A surface crowded with arginine and lysine poses a particular problem for a binder. Its charges are comfortable in water, and a partner that covers them must compensate for the water it displaces while fitting the nonpolar groups in between. The largely helical site considered here, on a sulfate transporter/antisigma-factor antagonist STAS protein from Pseudomonadota, is such a surface. All structures and binding effects below are model predictions, and experiments might show otherwise.

Target sequence: MAENKILHAVHDGVHVLRLLGDMRYPLSPSLDHFLQRLFSEVTPQGFVVDLTDTRSIDSTNLGLLVRIAKLMQRRGQPRVTIISNREEINEVLTCLGFDKVFNIVAHGGGEPLAGKALALEEANDVAMLDTLLKAHQTLMNLNEQNKDLFRDVVAMLEKEQADKSSAPNA

Starting nanobody (VHH): QVQLQESGGGLVQAGGSLRLSCAASGTSLSFDYMGWYRQAPGKERELVAGIEDFGGANYADSVKSRFTISRDNAKNTVYLQMNSLKPEDTAVYYCAAEGDGFPDDTYWGQGTQVTVSS

In silico complex, binder last:
């Protein structure tokens, strides 16, 4: 798969996101905006994230996956399932503690559903920085090990946010 | 330490309106989710409404279309506009806020009484 994109499908109230290729932070506004619209309009009955065609995924997009889990938990919905069968990806997920947040499985049990690509979203520097900061704060706060891993990058992002606005984070 | 302070409760006639406010103070925390719960005497606490930092809201079926939740992220304040109040809305209303963790730190207010007379 040469193209980096995110596909969305729905089957019987279960929402599936397939992340194709290299999931880098410029895609994160598209994912973030999609999640905000979705969870403002409906309550998914289940949620699956399919990483089987994912070559790499950065921390910003990983933080947004945790946000899906939080959104589902607040609505009393089932634990989010991640489908992931690549050792390198699975090592990252486990290192960050995703095995305690998600139901991680190697196989989805069938053919992928036809999906629709998410609308591409641009973000100005302020909005992008906000997305980066929130995603990393979410990862940092999953457990004590993650606090150490993300402390410095969160501090840097907070400083950048303060420098670009008249009102620092409070 | 974080403190949540509710205001706006009181006595109102059926069909009337009240607006509850809850402000967080103590430290500068960002909250992903803020909400209102209520507890009538002899009953369990139940969710009334919640709102995400991006504005996505969810409501109990019993209050849909009558209650509206909103928030001001800059002030760490959540509001509950309660219209067309019924005697069954009588309860202590509690503010709740959830932090960024998983499992998260959940913060609760002391509650504010809402009494709806017929």

Residues are numbered sequentially along each chain, without an antibody numbering scheme. At the start, binder D32 in the CDR1 loop forms salt bridges with target K70 and R74, and binder Y33 lies against R74. In CDR2, E52 pairs with target R74 and R75, D53 pairs with target R67 and K134, and F54 rests on target Q36, F39 and L71. In CDR3, E98 pairs with target R74, the backbone of residues 99 to 101 hydrogen-bonds to target K70, and F102 contacts target K70, Q73, V101 and L142. Each variant is made from, and compared with, the best design so far, called the reference.

## Variant 1: N58H and D100R

The N58H/D100R variant is predicted to bind the target better, and it becomes the reference. In CDR2, N58 has no stable contact, whereas histidine lies against target R75. In CDR3, R100 keeps the backbone hydrogen bond to target K70, extends along target K134 and Q137, and hydrogen-bonds to the latter. The added packing may outweigh repulsion from K134, although the two mutations cannot be separated here.

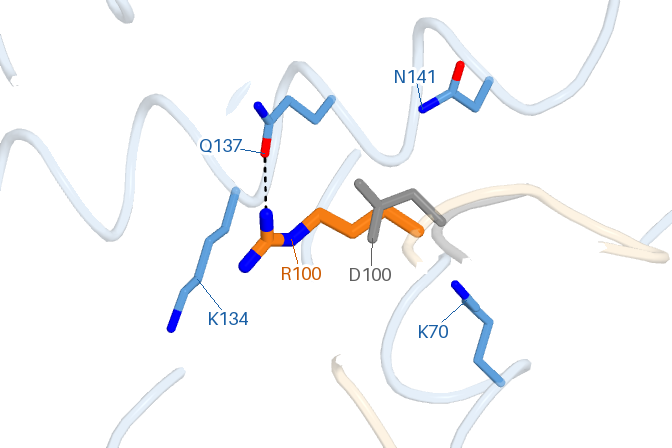
D100R beside target K70, K134, Q137 and N141, with the old side chain gray, the new one orange and target residues blue. These views use one predicted model apiece and draw its polar contacts as dashes; the discussion ignores those that don't recur across predictions.

## Variant 2: Y33F and G55K

For the Y33F/G55K variant, predicted affinity declines. F33 still lies against target R74, while position 55 in CDR2 trades a glancing contact with target S40 for one with Q36. The binder shifts: its Y37 gains a hydrogen bond to the backbone of target R74, but its E52 leaves target L71 and its R100 leaves target K134. Either the missing hydroxyl or the replacement of a flexible glycine with a cation could be responsible.

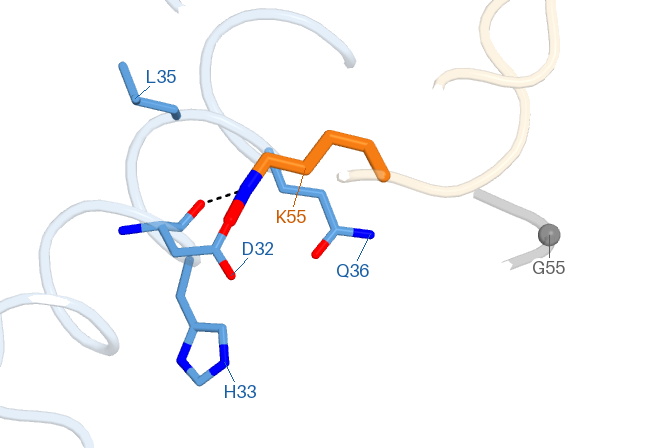
G55K near target D32, H33, L35 and Q36, with the old binder laid onto the new pose.

## Variant 3: E52D

Once E52D is in the sequence, affinity is expected to be far lower. In the reference, E52 touches target L71 and pairs with R74 and R75; with aspartate, the binder cannot be placed reliably. Since the charge is unchanged, the likely problem is reach, aspartate being one methylene shorter.

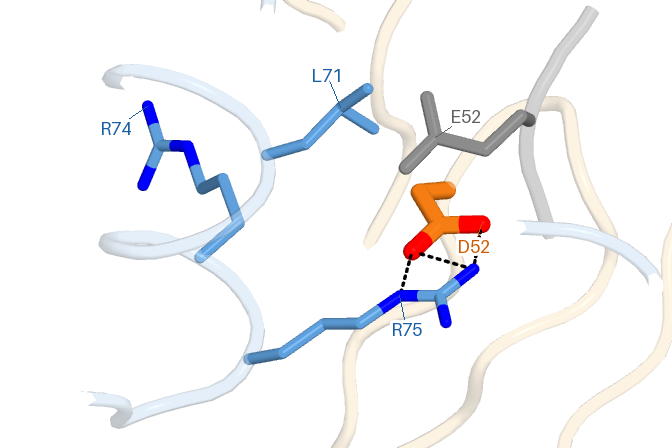
E52D with target L71, R74 and R75.

## Variant 4: R100H

The status of R100H is one of roughly retained predicted affinity, and the reference keeps arginine. Histidine preserves the backbone bond to target K70 and the packing against K134 and Q137. It loses both the hydrogen bond to Q137 and the repulsion from K134, changes that may cancel. Binder D32 also gains a salt bridge with target R74, which it only grazes in the reference.

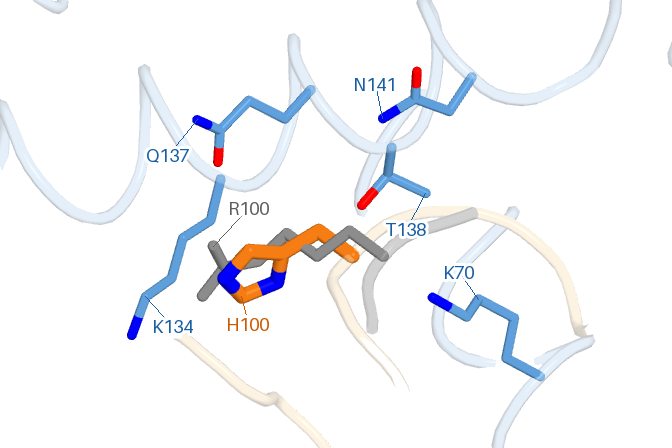
R100H with target K70, K134, Q137, T138 and N141.

## Variant 5: D32E and G99W

Together, D32E and G99W are computed to be favorable for binding, and both enter the reference. The longer E32 turns marginal contacts with target K70 and R74 into salt bridges. In CDR3, W99 exchanges glycine's backbone bond to K70 for packing against target Q137, and the backbone of binder R100 gains a hydrogen bond to target N141. Better charge pairing or a better seated loop could each explain the gain.

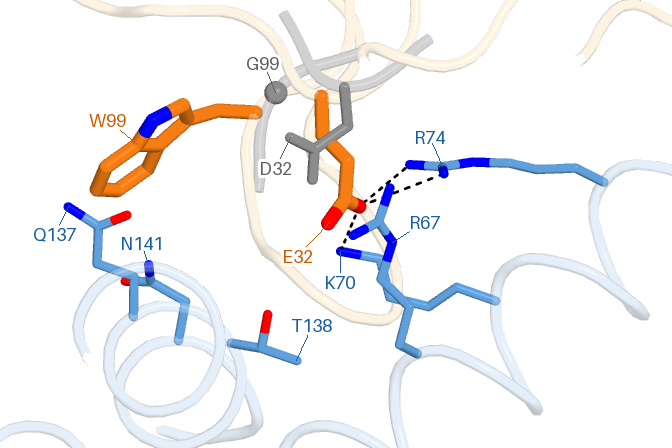
D32E and G99W with target R67, K70, R74, Q137, T138 and N141.

## Variant 6: Y33V and E52L

The Y33V/E52L variant is predicted to engage the target far less strongly than the reference does, and no dependable complex emerges. Valine lacks the ring that lies against target R74, and leucine cannot replace glutamate's salt bridges to R74 and R75. Either loss might suffice.

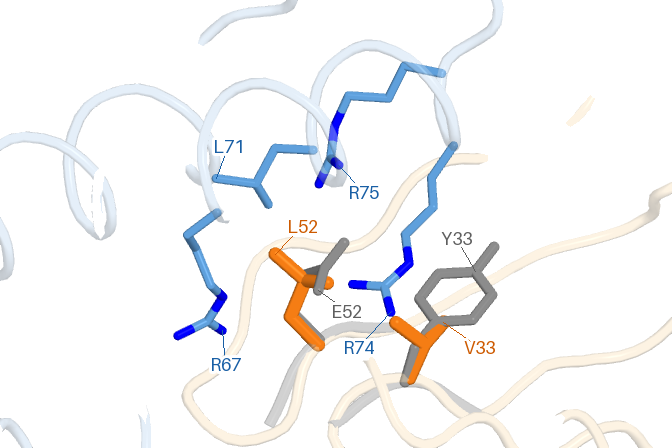
E52L and Y33V laid onto the earlier design's pose, with target R67, L71, R74 and R75.

## Variant 7: E32D and H58N

The E32D/H58N variant is expected to bind the target worse. Both mutations restore starting residues. D32 gives up the salt bridges to target K70 and R74 and only brushes the latter, while N58 still touches target R75. The visible loss is at position 32, but asparagine may also be a poorer partner for arginine than the histidine ring.

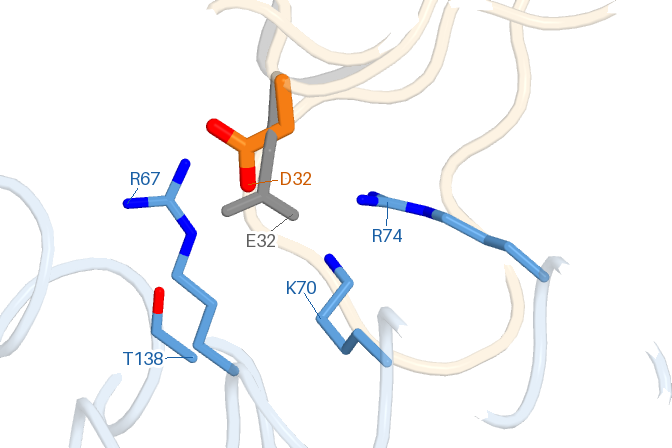
E32D with target R67, K70, R74 and T138.

## Variant 8: H58Y and E98W

For the H58Y/E98W variant, modelled affinity declines sharply. Y58 touches target R74 as well as R75, and W98 replaces a salt bridge to R74 with packing alone. Nearby, binder W99 loses target Q137 and binder R100 loses its backbone bond to target N141. Crowding R74 with rings while removing a countercharge plausibly unsettles CDR3.

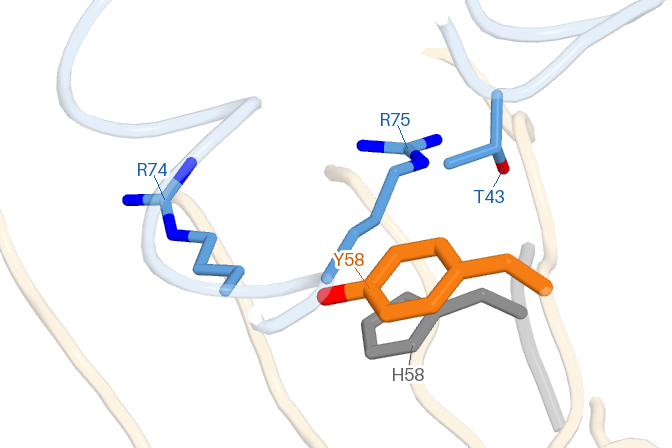
H58Y with target T43, R74 and R75.

## Variant 9: D53Q and E98Y

With D53Q and E98Y in the sequence, predicted affinity is far lower, and the binder's position becomes uncertain. Both mutations neutralize carboxylates, that of D53 paired with target R67 and K134 and that of E98 with target R74. Poorer charge compensation is the likely cause, though each mutation's share is unknown.

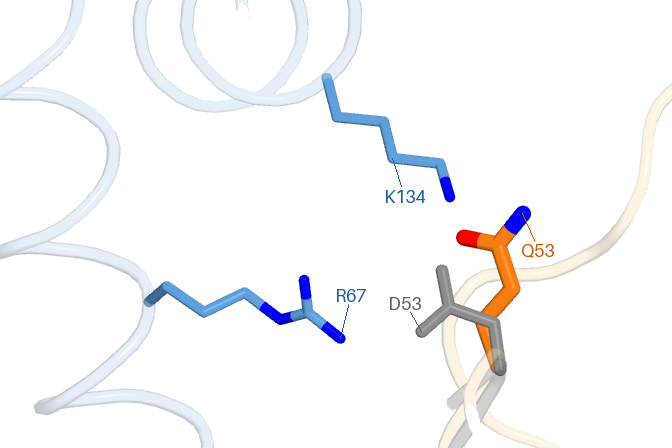
D53Q laid onto the earlier design's pose, with target R67 and K134.

## Variant 10: E32D

E32D alone leaves predicted affinity about where it stands, and the reference keeps glutamate. Aspartate here holds the salt bridge to target R74 and loses the one to K70, which therefore seems dispensable. By inference, H58N contributes to the decline in variant 7, and G99W accounts for much of the gain in variant 5.

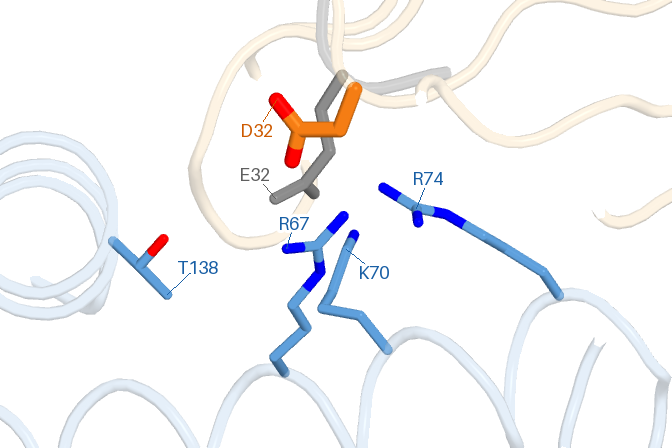
E32D beside target R67, K70, R74 and T138.

## Variant 11: F54L

F54L is predicted to be strongly unfavorable for binding. In the reference, this CDR2 phenylalanine sits among target Q36, F39, R67 and L71; leucine yields no trustworthy arrangement. Hydrophobicity alone appears insufficient, and the patch probably needs the breadth of a flat aromatic ring.

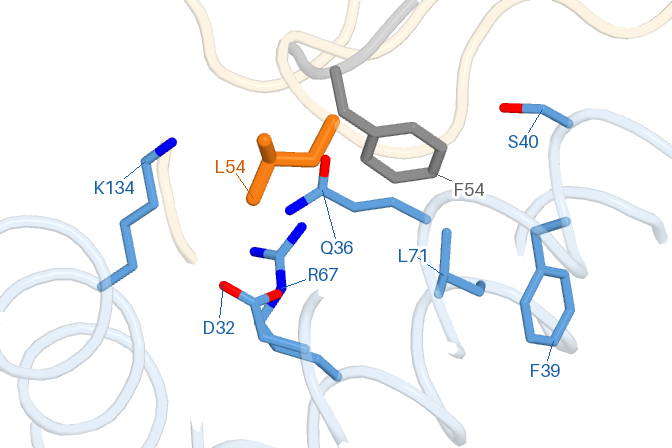
F54L with nearby target residues, including Q36, F39, R67 and L71.

## Variant 12: S30N

The S30N variant is modelled as engaging the target about as strongly as the reference, which stays unchanged. Neither residue at this CDR1 position makes a lasting contact. Binder E32 loses its salt bridge to target K70 and binder W99 its packing against target Q137, suggesting that neither contact is essential.

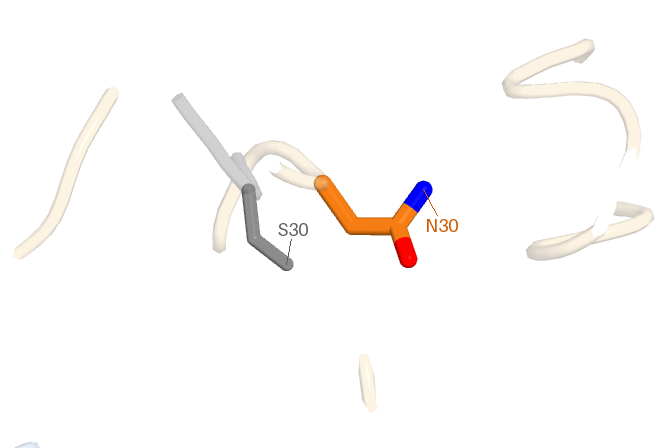
S30N, with no target residue close enough to be drawn.

## Variant 13: Y33V

The Y33V variant is predicted to bind the target far worse, with no reliable placement. This mutation is thus damaging even without the E52L that accompanies it in variant 6. Tyrosine offers target R74 a broad aromatic face, which a short, branched valine presumably cannot imitate.

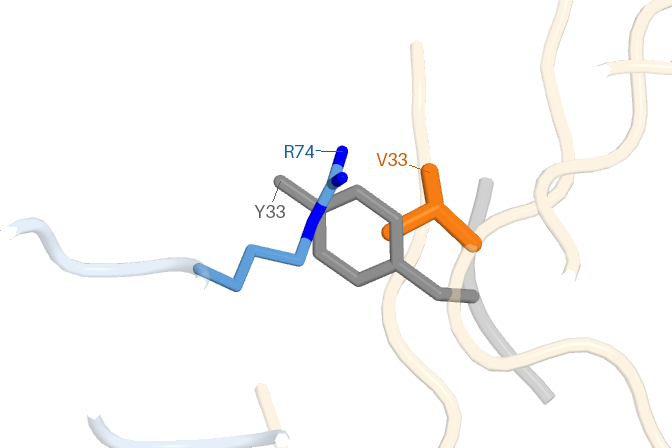
Y33V with target R74.

## Variant 14: Y33E and R100W

For the Y33E/R100W variant, computed affinity declines. E33 stays against target R74 and adds a salt bridge to it. W100 keeps the packing against target K134 and Q137 and reaches R67, but forfeits the hydrogen bond to Q137. Binder W99 also leaves Q137, while it and binder E32 and E98 gain contacts with target K70. These exchanges do not clearly explain the decline, and they show that added salt bridges need not improve a design.

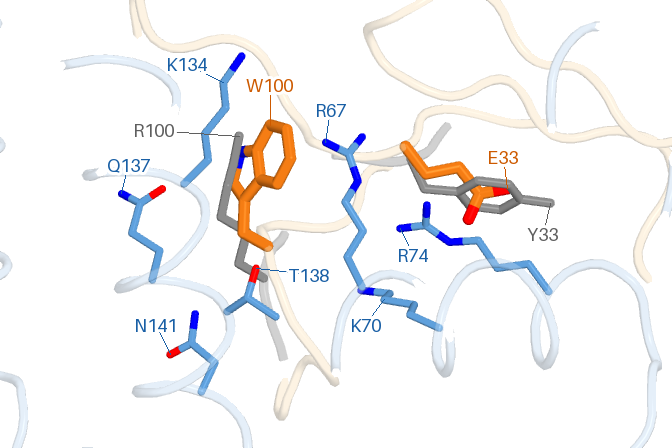
R100W and Y33E with target residues including R67, K70, R74, K134 and Q137.

## Variant 15: F54E and H58E

Once F54E and H58E are present, affinity is expected to be far lower, and no credible complex is found. E58 might in principle pair with target R75, the histidine's neighbor, but E54 puts a charge where a ring meets the nonpolar target F39 and L71. Given the result for F54L, losing that ring is the likelier cause.

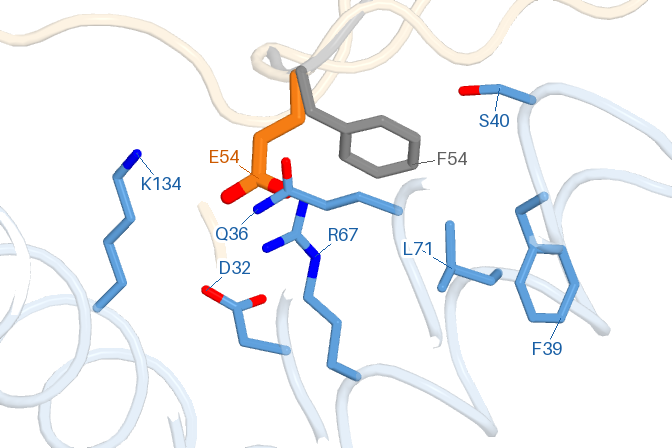
F54E laid onto the earlier design's pose, with target residues including Q36, F39, R67 and L71.

## Variant 16: P103I

The status of P103I is one of improved predicted affinity, and the variant becomes the reference. Proline at this CDR3 position has no stable contact. Isoleucine lies against target N141, N143, E144 and K147, and its backbone hydrogen-bonds to that of N141. Unlike proline, it has an amide hydrogen to donate and a less constrained backbone, which may let the loop settle against the target. Binder F102 gains its own backbone bond to N141 and a contact with target V66, and binder E52 gains a salt bridge to target R67. Binder E32 loses its bridge to target K70, and binder W99 parts from target Q137.

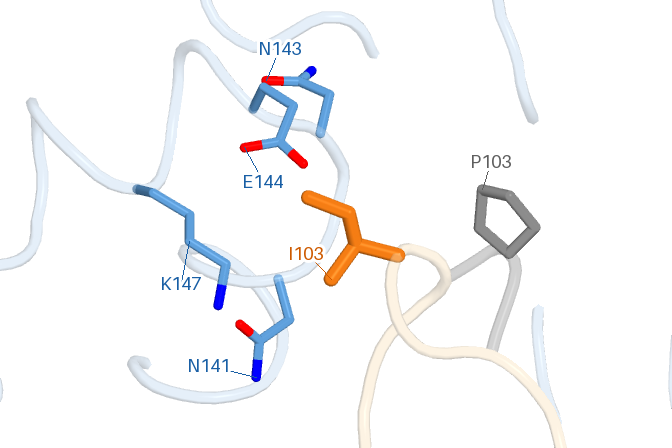
P103I with target N141, N143, E144 and K147, the old binder laid onto the new pose.

## What the target asks of a binder

Variant 16 is the best design overall. It carries D32E, N58H, G99W, D100R and P103I, has a confidently modelled interface, and is predicted to bind far better than the starting nanobody.

Final sequence: QVQLQESGGGLVQAGGSLRLSCAASGTSLSFEYMGWYRQAPGKERELVAGIEDFGGAHYADSVKSRFTISRDNAKNTVYLQMNSLKPEDTAVYYCAAEWRGFIDDTYWGQGTQVTVSS

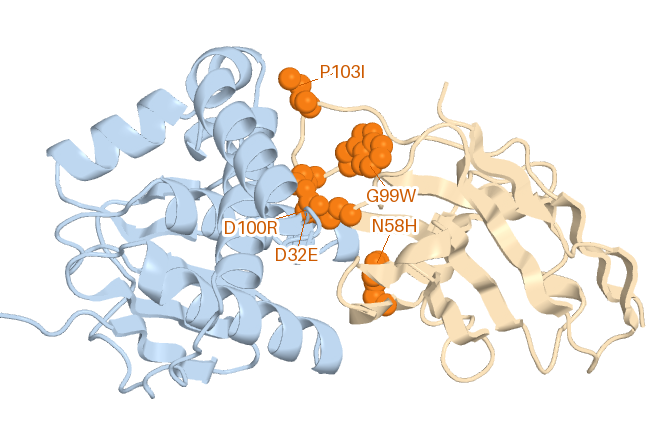
The whole final complex, with the target pale blue, the binder pale orange and side chains that differ from the start as orange spheres.

The predictions favor carboxylates at binder positions 32, 52, 53 and 98, facing target R67, R74 and R75. Position 52 appears to need the length of glutamate, whereas 32 accepts either acid; the evidence for 53 and 98 comes only from paired mutations. Rings complement these charges: Y33 against target R74, F54 on the patch around target F39 and L71, and probably H58 against target R75. Binder F102 packs extensively but is never varied.

Along CDR3, the predictions favor arginine or histidine at 100, beside target Q137, and isoleucine at 103, where backbone pairing with target N141 accompanies side-chain packing. Tryptophan at 99 seems useful, although the final contacts do not explain why. They disfavor shortening E52, replacing the ring at 33 or 54 with a smaller aliphatic group and, less certainly, exchanging E98 for an aromatic residue. Even on so basic a surface, the variants that trade interface rings for extra negative charge are predicted to bind worse.